# Side-chain replacements in a minibinder against a bacterial Rrf2 family transcriptional regulator

Target sequence: MRLTTKSRYGMRLILDLALYGNEKPVPLGDVSKRQKISLKYLEKLIRKLKDAGMVKSYRGPFGGHRLARAPIDISVGDIVRVLEDISAITNCADKREKVCGICTRAGECVTQWVWIEASRTMFKRLDEINIATLLDQKDALIGEARKYMQISPQ

Starting binder sequence: GESPETRRLERLYTLAAESFAPPSQKGRVRRYFRRAARTGDPALIEHVFVRFFVFFELTPEAEIEREARAAQ

All structures were computer models, and all effects on binding were predicted from them rather than measured.

## Binder helix 3 and the target's C-terminal region

Trial 1 combined Q25M, V48M and F55D. Binder Q25 had grazed target M149, V48 had rested on target Y148, and F55 had covered target I142, A145, R146 and I151. The variant was predicted to be a large regression from the running best, here the starting design. It could not be placed reliably on the target, so its contacts were unknown. Putting a charge against a largely nonpolar patch was one plausible cause.

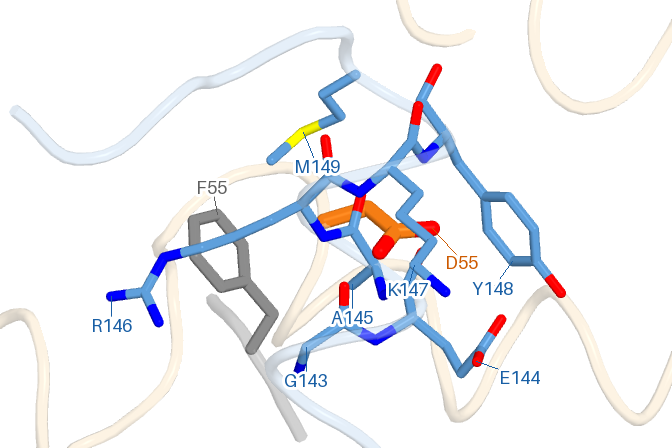
F55D overlaid on the earlier pose near target A145, R146 and M149, with the old side chain gray, the new one orange and target residues blue. Dashes in these pictures mark polar contacts in a single prediction; some don't hold up in repeat predictions, and the text doesn't count them.

Trial 2 made V48I, F52L and F55Y. Binder V48 had touched target Y148, F52 target Y148 and M149, and F55 the patch around target A145. The replacements were predicted to favor binding, and all three entered the running best. I48 stayed on target Y148, L52 kept only target M149, and Y55 met target A145, R146 and M149. A smaller residue at 52 may have let the neighbouring ring settle differently, although no replacement was tested alone.

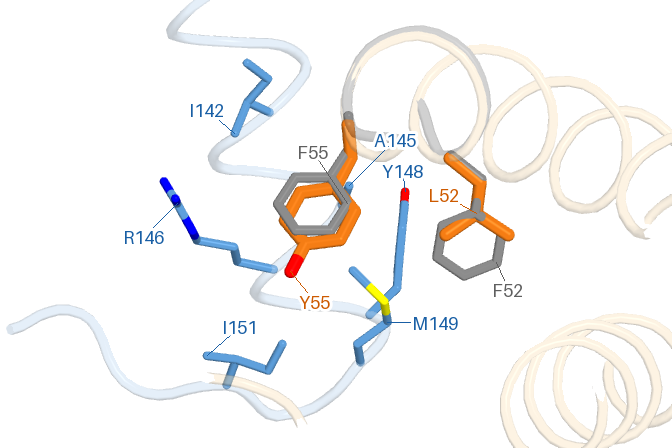
F55Y and F52L beside target A145, R146, Y148 and M149.

## Binder helix 1 and accompanying positions

Trial 3 made the single replacement A16V, where alanine had sat against target M122. This rendered the binder less potent in the prediction and was not kept. V16 reached target A118 as well as M122, but binder E18 lost its backbone hydrogen bond to target R2. The branched side chain probably nudged helix 1 out of a close fit.

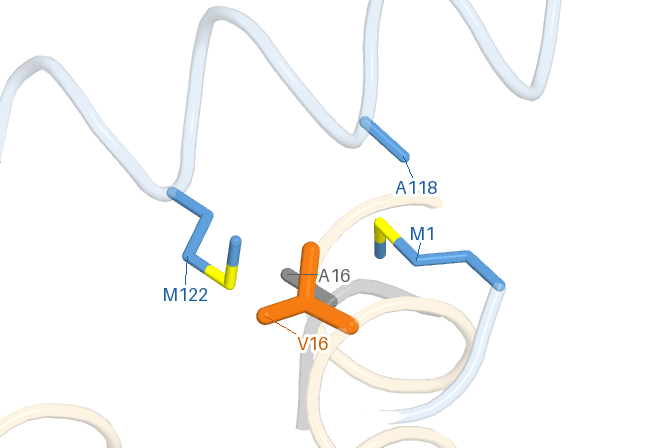
A16V among target M1, A118 and M122.

Trial 4 combined L15I, E18Q and I48V. Binder L15 had touched target V114, W115 and A118, E18 had hydrogen-bonded to target R2, and I48 had met target Y148. The prediction was essentially no change from the running best, which stood. I15 lost target V114 and V48 had no stable partner, suggesting that these contacts mattered little. Q18 kept the backbone hydrogen bond.

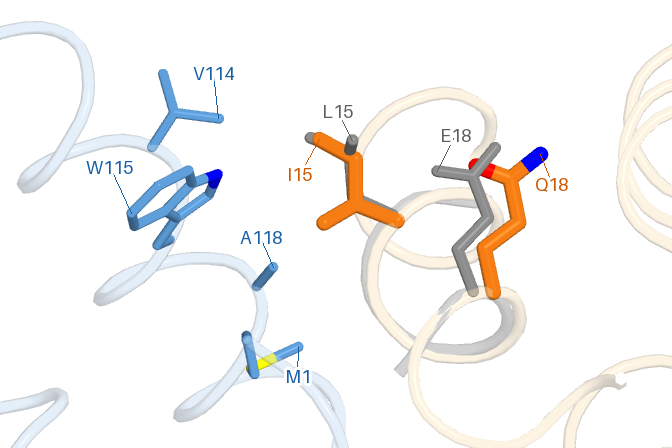
L15I and E18Q near target M1, V114, W115 and A118.

Trial 5 made R11W, F20V and F53Y. Binder R11 had lacked a consistent partner, F20 had touched target L3, and F53 had lain against target M11, V76 and L126. The set had a roughly neutral predicted influence on binding and was not retained. W11 reached target V114, V20 kept target L3, and Y53 exchanged target M11 for L3. Small gains and losses may have cancelled.

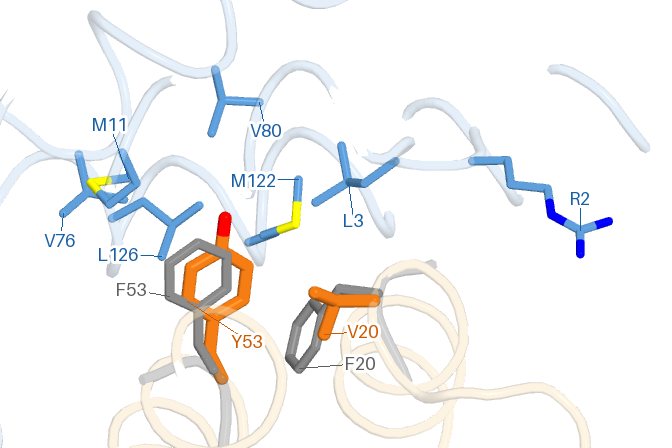
F53Y and F20V with target L3, M11, V76 and L126.

## Along binder helix 3

Trial 6 combined R28K, E46D and L52Y. Binder R28 and L52 had touched target M149, with R28 also hydrogen-bonding to its backbone, and E46 had formed a salt bridge with target R125. The replacements rendered the binder far less potent in the model and were discarded. K28 lost the hydrogen bond and D46 the salt bridge, while Y52 added target Y148. Shorter charged side chains may have lacked the necessary reach, or the ring may have crowded its site.

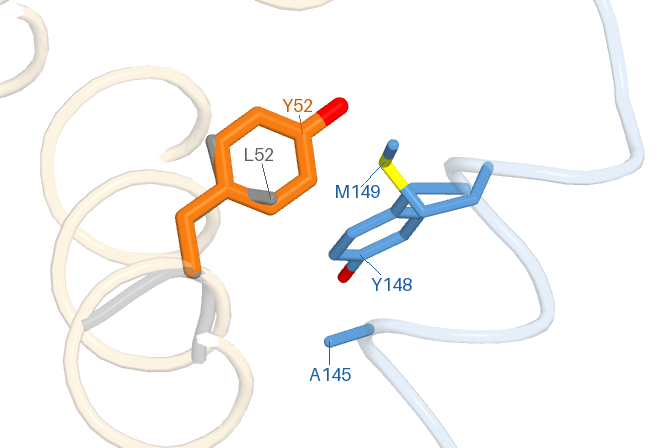
L52Y beside target A145, Y148 and M149.

Trial 7 made E57M alone. The glutamate had formed a salt bridge with target R8 and touched target M11. The result was a predicted improvement on the running best and was carried forward. M57 lay against target S7, R8 and M11, and distant contacts shifted, with binder R35 gaining a hydrogen bond to the backbone of target I151. Methionine probably suited the nonpolar parts of these target side chains while avoiding the cost of stripping water from a charge.

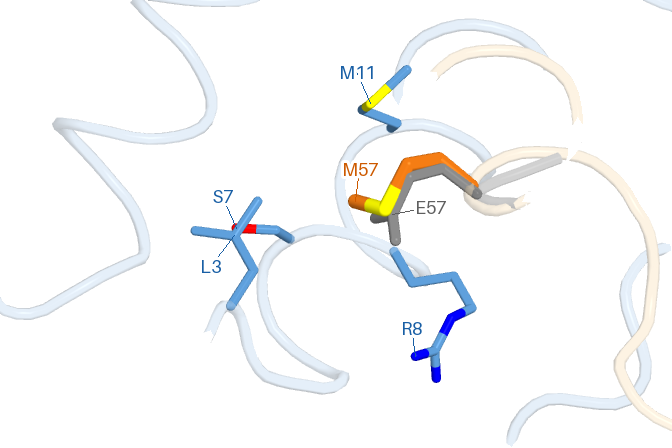
E57M among target L3, S7, R8 and M11.

Trial 8 introduced E46Y, V50Y and Y55W. Binder E46 had paired with target R125, V50 had touched target R125 and I129, and Y55 had covered target A145, R146 and M149. Together they were predicted to disfavor binding strongly, and none was kept. Y46 touched target R125 without a salt bridge, Y50 met target I129 and L141, and W55 traded target R146 for I142. The lost charge pair or the added bulk could have been responsible.

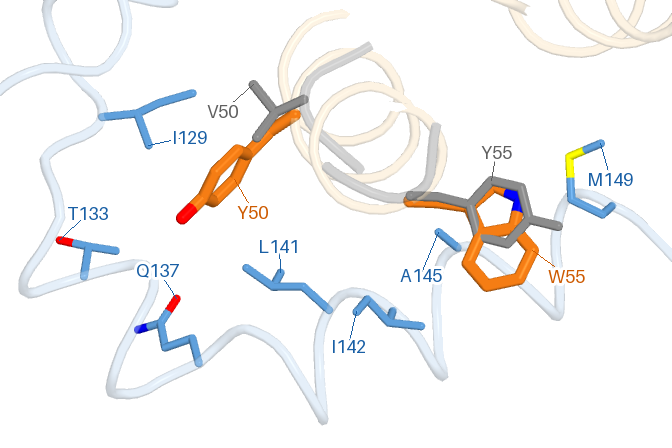
Y55W and V50Y near target I129, L141, I142, A145 and M149.

## Binder helix 2 and its flanking helices

Trial 9 combined A16W, R35I and L58F. Binder A16 had touched target M122, R35 had hydrogen-bonded to target Y148, I151 and S152, and L58 had met target M11, L15 and K138. The binder was predicted to become far less potent, so the running best stood. W16 and F58 reached additional target residues, but I35 had no stable contact, and binder Y13 and E18 lost hydrogen bonds. Displacement of helix 1 and release of the target's tail were both plausible causes.

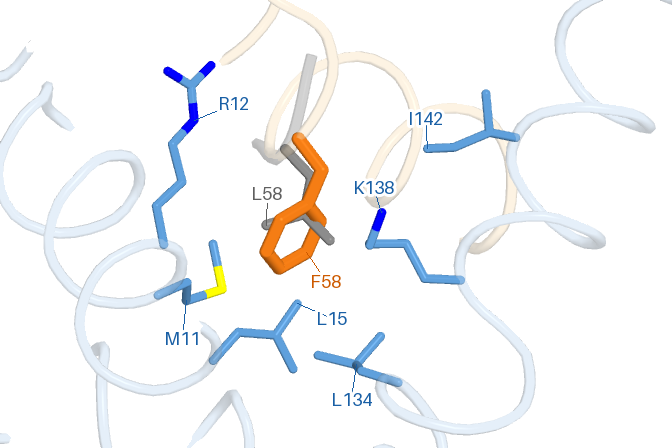
L58F among target M11, R12, L15, L134 and K138.

Trial 10 made L12K, R38P and Y55F. Binder L12 had touched target E117, A118 and T121, R38 had hydrogen-bonded to the backbone of target Q154, and Y55 had met target A145, R146 and M149. The variant was a large predicted regression from the running best and was dropped. K12 kept only target T121 and P38 had no lasting contact, whereas F55 added target I142. Lost nonpolar packing or distortion of helix 2 by proline seemed likelier causes than the missing hydroxyl.

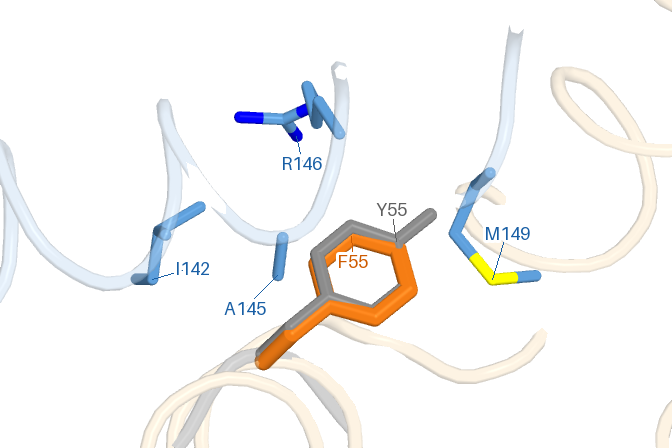
Y55F beside target I142, A145, R146 and M149.

## Around target Y148, R146 and R125

Trial 11 tested I48V alone, where isoleucine had rested on target Y148. Its predicted influence on binding was about neutral, and I48 stayed. V48 touched the same tyrosine, so the extra methyl group apparently mattered little. This suggested that the gain in trial 2 owed more to F52L, F55Y or both.

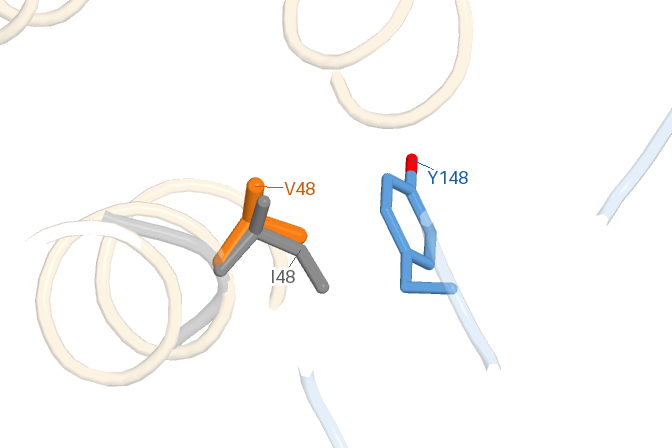
I48V against target Y148.

Trial 12 combined Y13M, I48V and E63Q. Binder Y13 had touched target T121 and hydrogen-bonded to target R125, I48 had met target Y148, and E63 had formed a salt bridge with target R146. The modelled binder was neither appreciably more nor less potent, and the running best remained. M13 kept target T121, V48 kept target Y148, and Q63 only brushed target R146. The lost polar interactions seemed dispensable, perhaps partly because binder E67 also paired with target R146.

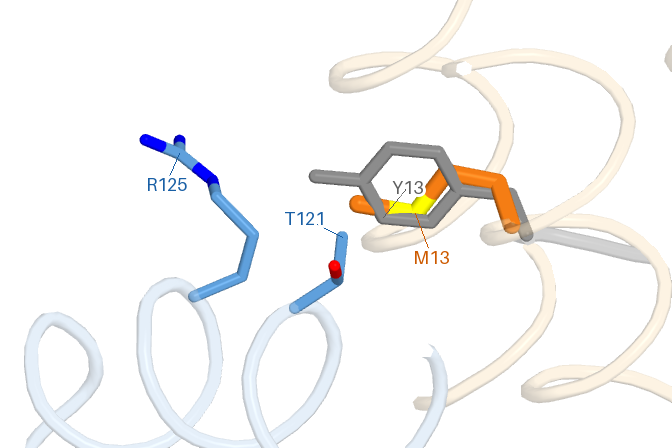
Y13M near target T121 and R125.

Trial 13 made F49W, R51W and Y55D. Binder F49 had touched target M122 and R125, R51 had lain along target L141, E144 and A145, and Y55 had covered target A145, R146 and M149. The prediction was a large regression from the running best, which stood. W49 added target L126, W51 lost the arginine's salt bridge to target E144, and D55 formed one with target R146 while leaving A145 and M149. The new charge pair probably could not repay the lost packing and pairing.

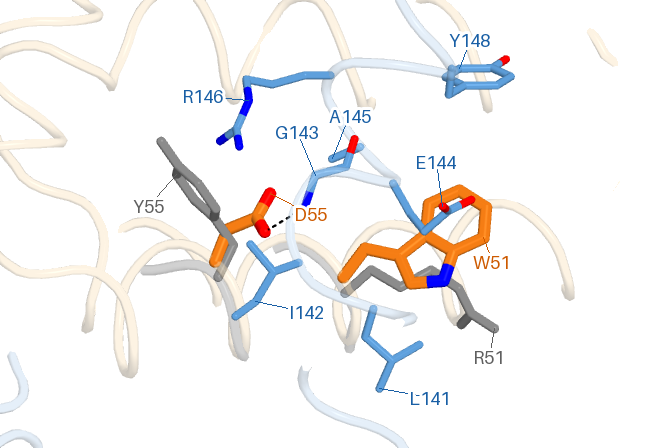
Y55D and R51W beside target L141, I142, E144, A145 and R146.

## The target surface from T121 to I142

Trial 14 combined Y13W, A16L and E61Y. Binder Y13 had contacted target T121 and R125, A16 had touched target M122, and E61 had formed a salt bridge with target R8. The set was predicted to disfavor binding strongly and was rejected. W13 kept its packing without the hydrogen bond, L16 added target M1 and A118, and Y61 hydrogen-bonded to target R8. Binder E18 and A21 lost backbone hydrogen bonds to target R2, again consistent with crowding at position 16.

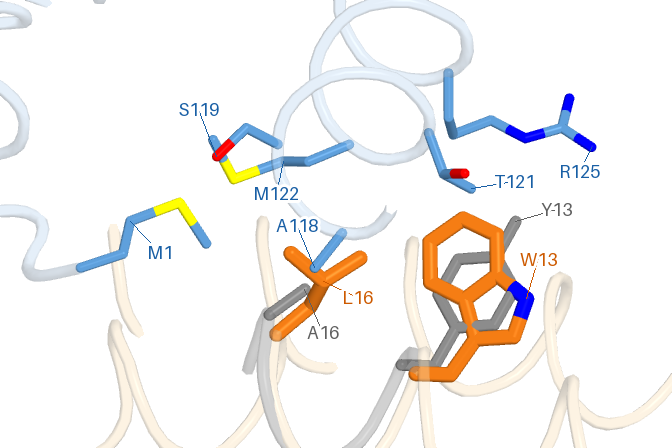
A16L and Y13W among target M1, A118, T121, M122 and R125.

Trial 15 made Y13R, F49L and E61N. Binder Y13 had touched target T121 and R125, F49 had met target M122 and R125, and E61 had paired with target R8. The replacements rendered the binder far less potent in the prediction and were not kept. R13 had no consistent contact, while L49 and N61 merely grazed target M122 and R8, respectively. Removing both rings around target R125 probably weakened that patch, and R13 may have added charge repulsion.

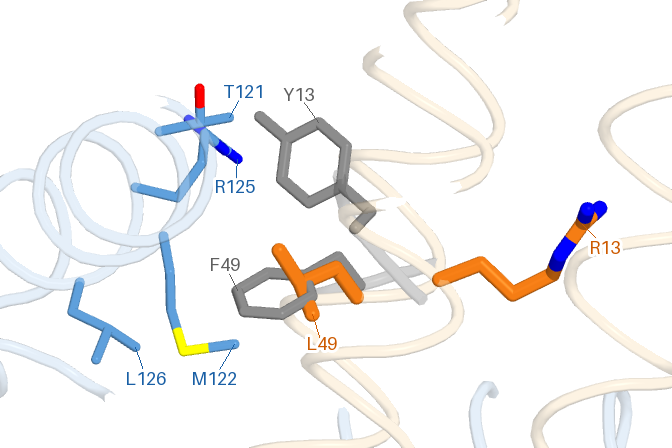
F49L and Y13R near target T121, M122, R125 and L126.

Trial 16 made V54H alone, where valine had nestled among target L134, K138, L141 and I142. This was a large predicted regression from the running best and was discarded. H54 gained target I129 but lost target K138 and I142. The larger, polar ring probably fitted poorly in a mostly nonpolar pocket.

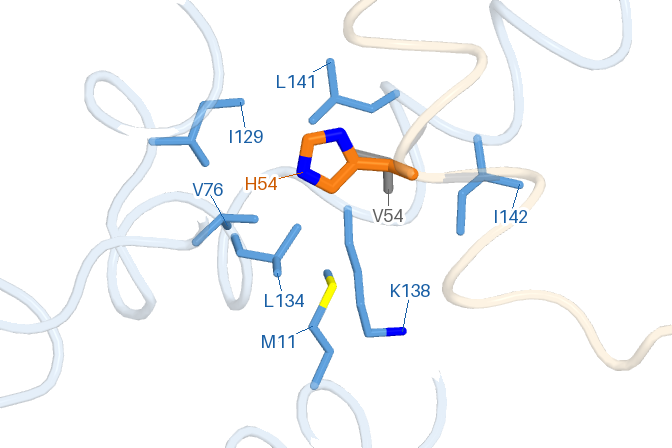
V54H among target I129, L134, K138, L141 and I142.

## The whole interface

The overall best was the design from trial 7, carrying V48I, F52L, F55Y and E57M. It was predicted to bind far better than the start, and its interface was modelled with confidence.

Final binder sequence: GESPETRRLERLYTLAAESFAPPSQKGRVRRYFRRAARTGDPALIEHIFVRLFVYFMLTPEAEIEREARAAQ

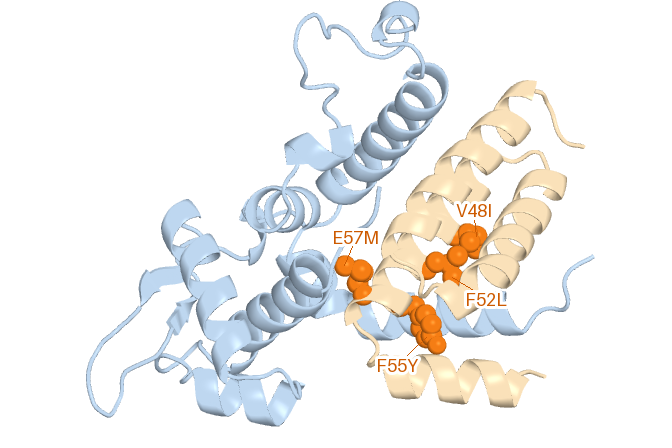
The final complex, with the target pale blue, the binder pale orange and side chains differing from the start as orange spheres.

The predictions favored a largely nonpolar face on binder helix 3. The clearest evidence was for methionine at 57, against target S7, R8 and M11, and compact valine at 54, beside target L134 and I142. On helix 1, alanine at 16 was preferred against target M122, and every variant with a larger residue there fared worse.

Combined replacements gave more tentative support to leucine at binder positions 12 and 52, phenylalanine at 49 and tyrosine at 55. The same held for binder R35 along the target's tail, and for binder E46 and R51 opposite target R125 and E144. Binder position 48 accepted valine or isoleucine, and modest changes at 13, 15, 18, 20, 53 and 63 were tolerated in combination.

The predictions argued against bulk at binder position 16 and histidine at 54 and, less certainly, against charge at 12 or 55 and proline in helix 2. They tended to favor side chains that matched the size and polarity of their sites over those that simply touched more of the target.